# Substitutions at the interface between a nanobody and a NifU domain protein

Target, a NIF system FeS cluster assembly NifU C-terminal domain-containing protein from Bacteroidota: MPNQKAPSMTLEERIQRALAEVRPYLESDGGGIELVRIEPPRVYVRLLGACHVCSVNHTTMKLGVENSVRNHAPEILEVVALDYGV

Starting binder, a 122-residue nanobody: QVQLQESGGGLVQAGGSLRLSCAAAGRGFTIVQMGWFRQAPGKEREFVGTMNWDSGNTYYADSVKGRFIISRDNAKNTVYLQMNSLKPEDTAVYYCAAALIFPGSSGSSAYWGQGTQVTVSS

In silico complex, binder last:
Amino acid sequence: MPNQKAPSMTLEERIQRALAEVRPYLESDGGGIELVRIEPPRVYVRLLGACHVCSVNHTTMKLGVENSVRNHAPEILEVVALDYGV
Amino acid sequence: QVQLQESGGGLVQAGGSLRLSCAAAGRGFTIVQMGWFRQAPGKEREFVGTMNWDSGNTYYADSVKGRFIISRDNAKNTVYLQMNSLKPEDTAVYYCAAALIFPGSSGSSAYWGQGTQVTVSS
């Protein structure tokens, strides 16, 4: 492949793209997600909206977000969902 | 409990090859991803490469792409790093890393091995 002269995306930019891919699925359930901080090999996120009541499906949601994050940022091994309201 | 045990490090001349192994010892977990990071003296730990365990897809840092190959043995819960065309700048402690899921957990958690030294002399 030819080399790109523009700077490649940063880790944060790649993680934000990963979150953007899953956001429509979360929004269809009345929720959302925001990036809080990045500390490789972990990234920290907060669930928004109706997802504060998504505790029943929290594991499934976290795994889906982790899969998207790994596809865009394979340096990340774990996505941590922080408690709402801090 | 889980232990990640690396092996295969050592001293090698530039241009040479080494193969690292890392076994995830224990029971009651599912492997999601395994891979390798490294840390040279005085530098931050950096990503080397990983393998998604379900798909077998691999991803590599640009600095090692084309020279390093990740493979696995599913029966032994073991990931390998074949390091070819080694350069002095590859000298580092190499750490195995894994994303594992235990029953009852809320997704995967990251685990590290103890590290194995690779030294590449010119």

The site comprised a helical face of the target (Lys62, Leu63, Glu66 and Arg70), the following loop (Pro74 to Leu77), and neighbouring Pro41, Arg42 and Glu78. Both chains were numbered sequentially, without an antibody scheme. All structures and binding outcomes were computational estimates, and none was measured.

Each mutant was built on, and compared with, the best design so far, termed the template. Residues below belong to the binder unless assigned to the target.

## CDR2 and the middle of CDR3

The first mutant combined Tyr59Thr, Ser105Thr and Gly107Tyr. Tyr59 in CDR2 had rested on target Pro74, while in CDR3 Ser105 grazed target Thr59 and Gly107 skimmed target Thr59, Lys62, Leu63 and Glu66. Binding after these substitutions was predicted to be reduced. No reliable pose emerged; crowding at position 107 or loss of the ring at 59 could have been responsible.

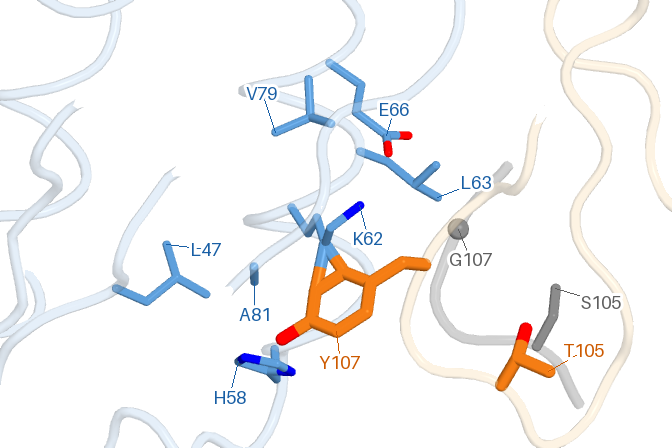
Gly107Tyr and Ser105Thr near target Lys62, Leu63 and Glu66, with old side chains gray, new ones orange and target residues blue. Here and below, any dashes link polar atoms that lie close in one sampled model; a bond that most other predictions lack is treated as absent in the text.

Ser106Gly altered a residue whose backbone hydrogen-bonded to target Lys62. For this mutant, computed binding held about steady, and the template was retained. Glycine only brushed target Thr59, Lys62 and Leu63, suggesting that neither the serine side chain nor that bond contributed much.

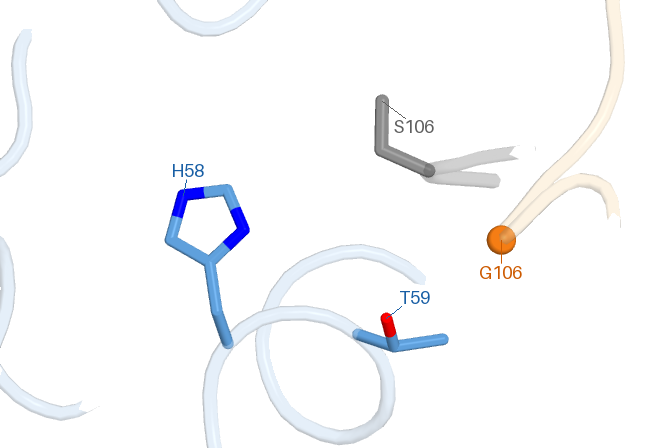
Ser106Gly beside target His58 and Thr59.

Thr50Trp enlarged a CDR2 residue in marginal contact with target Pro74. Owing to this substitution, the modelled complex weakened greatly. The binder could not be placed with confidence, possibly because the indole needed more room than the target loop allowed.

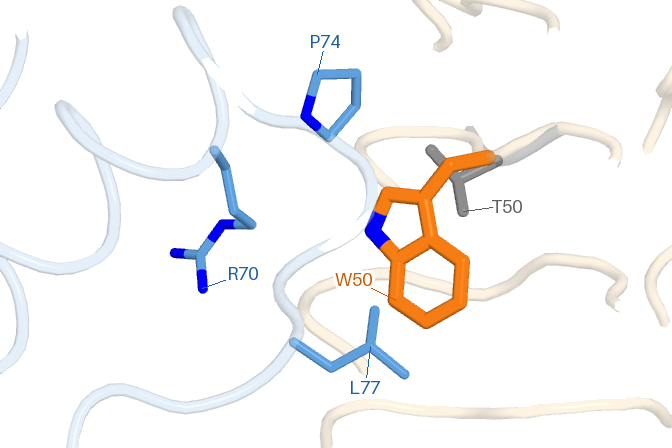
Thr50Trp laid onto the template's pose, with target Arg70, Pro74 and Leu77.

## CDR3 around target Leu77 and Glu66

Ala110Leu replaced a CDR3 alanine that lay against target Leu77 and made a backbone hydrogen bond to target Glu78. Predicted binding improved, and the mutant became the template. Leucine reached across target Pro41, Arg42, Leu77 and Glu78, probably burying nonpolar surface that a methyl group left exposed. The bond to target Glu78 was no longer seen, but Thr50 gained one to the backbone of target Pro74.

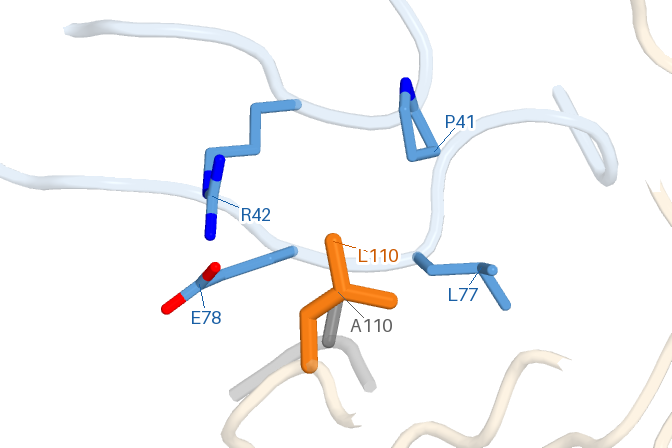
Ala110Leu among target Pro41, Arg42, Leu77 and Glu78.

Ala97Met, Gly107Glu and Ser108Leu were introduced together. Ala97 had grazed target Leu77, Gly107 had skimmed the helix, and Ser108 had hydrogen-bonded to target Glu66 through both backbone and side chain. For this combination, expected binding was far lower. No dependable pose was found. A new carboxylate near target Glu66 may have been repelled, although added bulk at any of these positions could also have interfered.

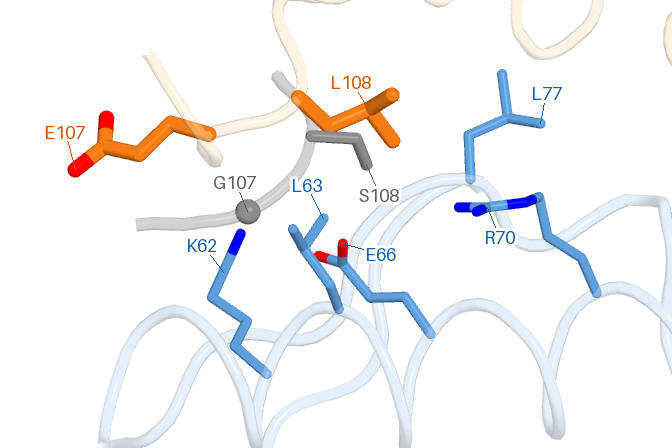
Ser108Leu and Gly107Glu near target Lys62, Glu66 and Arg70.

Tyr59Phe, Gly107Met and Ser108Ile removed the hydroxyl from the ring on target Pro74 and replaced the same pair beside target Glu66. With these substitutions, the modelled complex weakened sharply. Its geometry was again uncertain, and since no charge had been added, crowding at 107 or 108 was a plausible common cause.

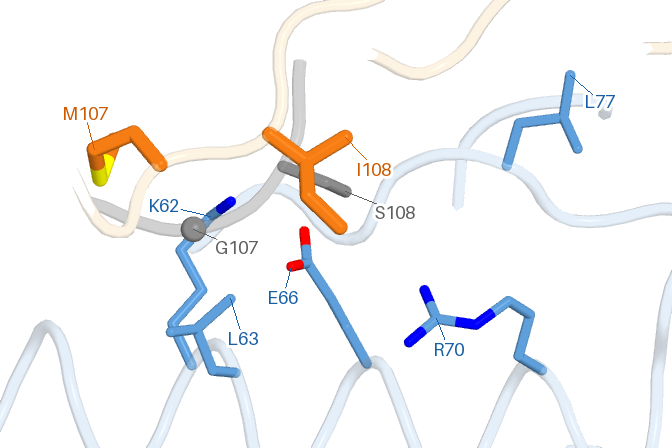
Ser108Ile and Gly107Met near target Leu63, Glu66 and Leu77.

Ile101Pro changed a CDR3 side chain that leaned on target Leu63. Binding after the substitution was predicted to decline. Proline kept no consistent target contact, and its ring may also have constrained the loop unfavourably.

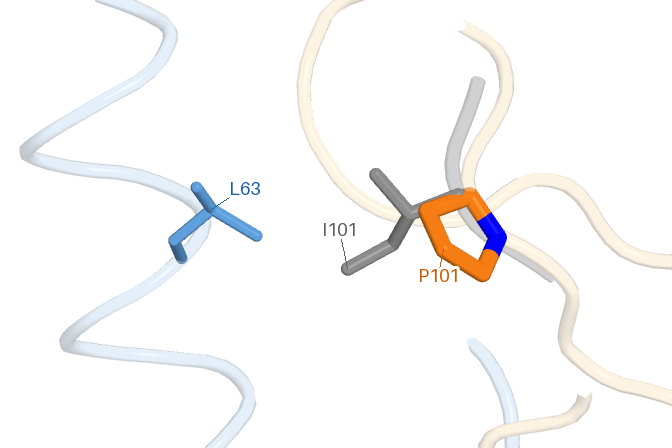
Ile101Pro beside target Leu63.

Ala99Phe put an aromatic ring where a CDR3 methyl group had met target Leu77. For this mutant, computed binding was much lower. No credible arrangement was obtained, as might be expected if alanine already filled the available space.

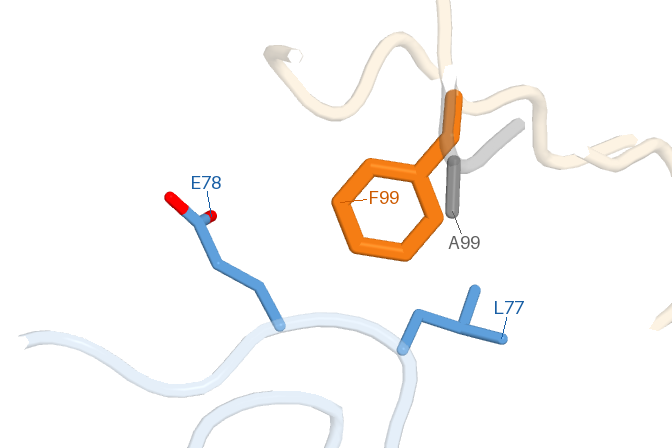
Ala99Phe beside target Leu77 and Glu78.

Ser108Ala removed the hydroxyl that hydrogen-bonded to target Glu66. Owing to this change, the modelled complex strengthened, and Ala108 joined Leu110 in the template. The backbone bond to target Glu66 persisted. A hydroxyl must shed water to enter an interface, and the serine's bond may not have repaid that cost; alanine avoided it without adding bulk.

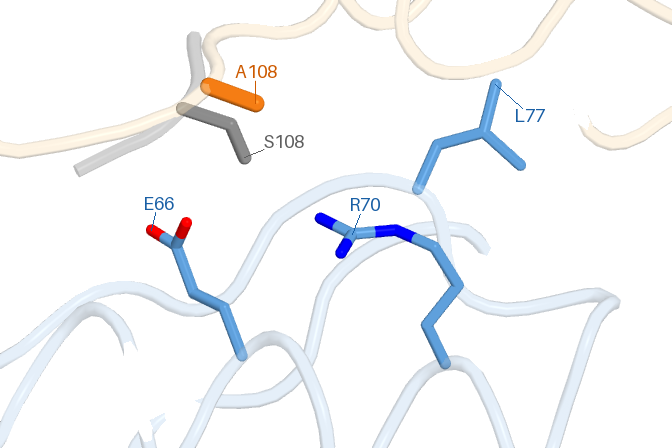
Ser108Ala with target Glu66, Arg70 and Leu77.

## Target Arg70 and the Leu77 patch

Val32Trp enlarged the CDR1 residue resting on target Arg70. Predicted binding after this substitution was greatly reduced. The binder had no well-defined placement, suggesting that this template could not readily accommodate the indole.

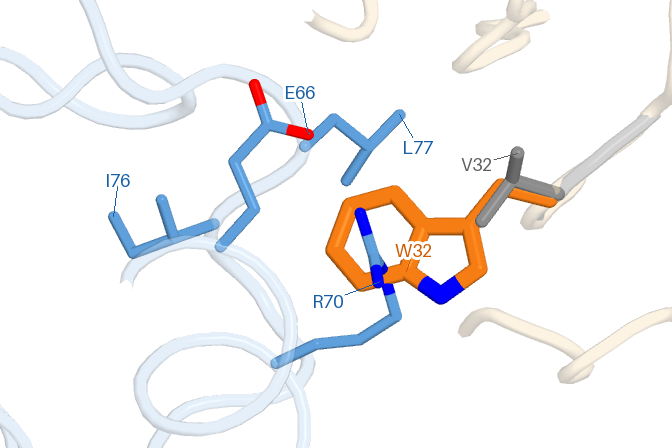
Val32Trp laid onto the template's pose, with target Glu66, Arg70, Ile76 and Leu77.

Ala99Ile exchanged the alanine against target Leu77 for a branched aliphatic residue. For this mutant, expected binding was far lower. No trustworthy pose resulted, and together with Ala99Phe this pointed to a size limit that hydrophobicity could not offset.

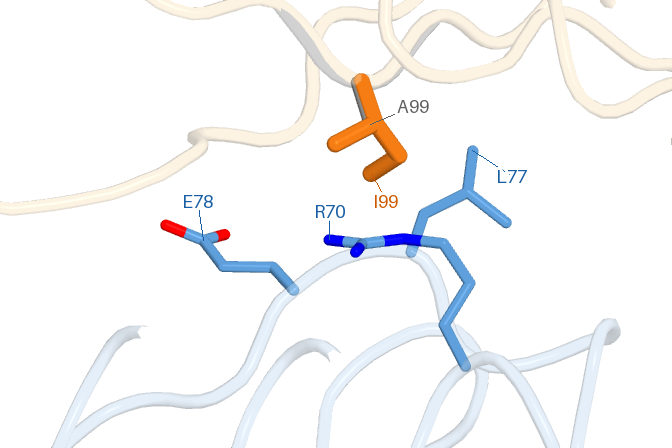
Ala99Ile laid onto the template's pose, with target Arg70, Leu77 and Glu78.

Leu110Ile moved the branch point of the side chain covering target Pro41, Arg42, Leu77 and Glu78. As a result, the modelled complex weakened. Isoleucine touched the same residues, so local contacts did not explain the difference. Elsewhere, Gln33 lost its hydrogen bond to target Arg70, perhaps because branching nearer the backbone shifted the binder.

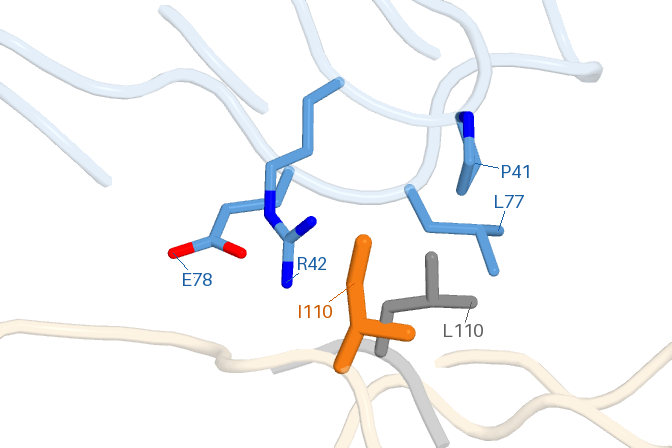
Leu110Ile among target Pro41, Arg42, Leu77 and Glu78.

Val32Ile, Tyr59Arg and Leu110Glu altered the residues on target Arg70, Pro74 and the Leu77 patch, respectively. Binding after these substitutions was predicted to fall steeply. The pose was unresolved. A carboxylate near target Leu77 and Glu78 was a plausible liability, but its effect could not be separated from the others.

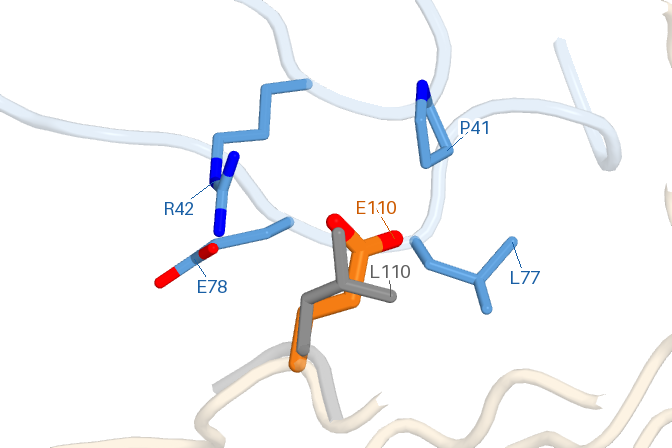
Leu110Glu laid onto the template's pose, with target Pro41, Arg42, Leu77 and Glu78.

## The helical face and its flanks

Val32Trp, Ile101Arg and Phe102Ser were made together. Val32 lay against target Arg70, whereas neither Ile101 nor Phe102 contacted the target consistently in this template. For this mutant, computed binding was higher, and all three substitutions were carried forward.

Trp32 lay along target Asn67 and Arg70, with a backbone hydrogen bond to the latter, and Arg101 formed a salt bridge with target Glu66. Ser102 made no lasting contact. Target Arg70 lost its hydrogen bond with Gln33 but gained packing from Asn52 and a salt bridge with Asp54. Since Val32Trp alone had been strongly unfavourable, the CDR3 changes may have allowed an arrangement in which the indole fitted; no single substitution could be credited.

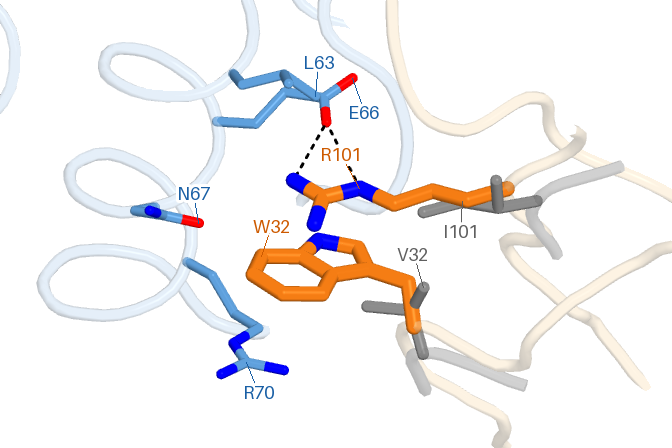
Val32Trp and Ile101Arg with target Leu63, Glu66, Asn67 and Arg70.

Asn52Val, Trp53Ile and Tyr59Phe changed CDR2, where Asn52 met target Arg70, Trp53 brushed it, and Tyr59 covered target Pro74. Owing to these substitutions, the modelled complex weakened markedly. Val52 and Phe59 kept their partners, but Ile53 had no stable contact, and the bridge between Arg101 and target Glu66 disappeared. CDR2 may therefore have helped to position the other loops.

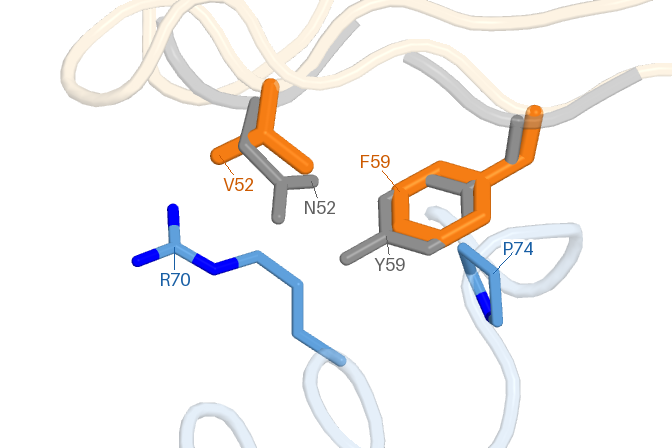
Asn52Val and Tyr59Phe beside target Arg70 and Pro74.

Leu110Gln placed an amide where leucine had spanned target Pro41, Arg42, Leu77 and Glu78. Predicted binding afterwards was severely reduced. No convincing pose remained, consistent with this patch preferring a nonpolar partner to a polar one of similar size.

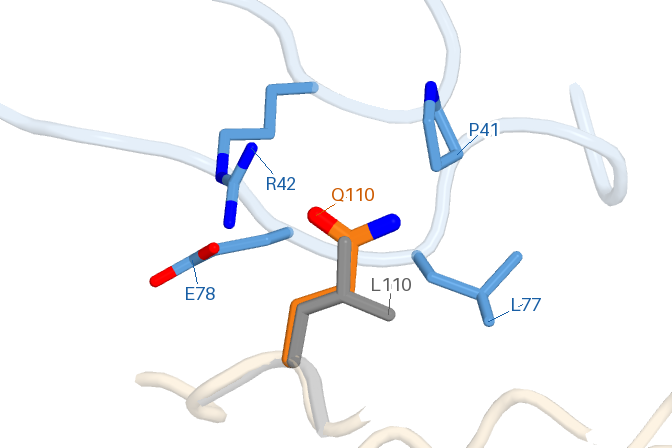
Leu110Gln laid onto the template's pose, with target Pro41, Arg42, Leu77 and Glu78.

Arg101Pro removed the side chain paired with target Glu66. For this mutant, expected binding was far lower. The complex could not be modelled reliably. Loss of the salt bridge probably contributed, although proline had also been unfavourable in place of isoleucine and may have distorted the loop.

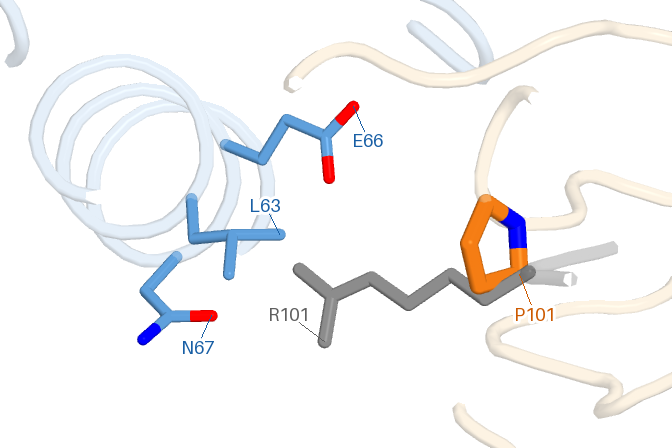
Arg101Pro laid onto the template's pose, with target Leu63, Glu66 and Asn67.

## The interface as a whole

The best design carried Val32Trp, Ile101Arg, Phe102Ser, Ser108Ala and Ala110Leu. Its predicted binding was far better than that of the starting nanobody, and its interface was modelled with moderate confidence.

Final sequence: QVQLQESGGGLVQAGGSLRLSCAAAGRGFTIWQMGWFRQAPGKEREFVGTMNWDSGNTYYADSVKGRFIISRDNAKNTVYLQMNSLKPEDTAVYYCAAALRSPGSSGASLYWGQGTQVTVSS

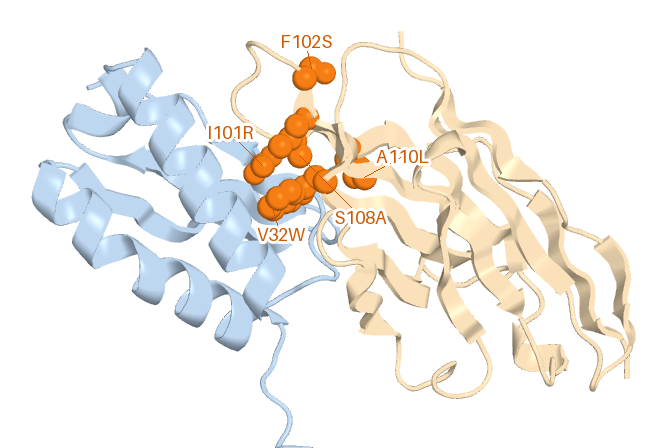
The whole final complex, with the target pale blue, the binder pale orange and side chains differing from the start as orange spheres.

At the target's Leu77 patch, the predictions favoured nonpolar side chains of a particular shape: leucine at 110 and a small alanine at 99, accompanied by framework Phe37 and Trp112 around target Pro41. At target Glu66, they favoured a positive arginine at 101 and an alanine at 108 that bonded through its backbone. Target Arg70 was surrounded by Trp32, Gln33, Asn52 and the acidic Asp54, although tryptophan was favoured only alongside Arg101 and Ser102. Aromatic Tyr59 and Phe47 covered target Pro74 and Glu75.

The predictions disfavoured tryptophan at 50, bulk at 99, proline at 101, and isoleucine or a polar residue at 110. Large side chains at 107 and 108 and replacements at 52, 53 and 59 also appeared unfavourable, though that evidence came only from combined substitutions.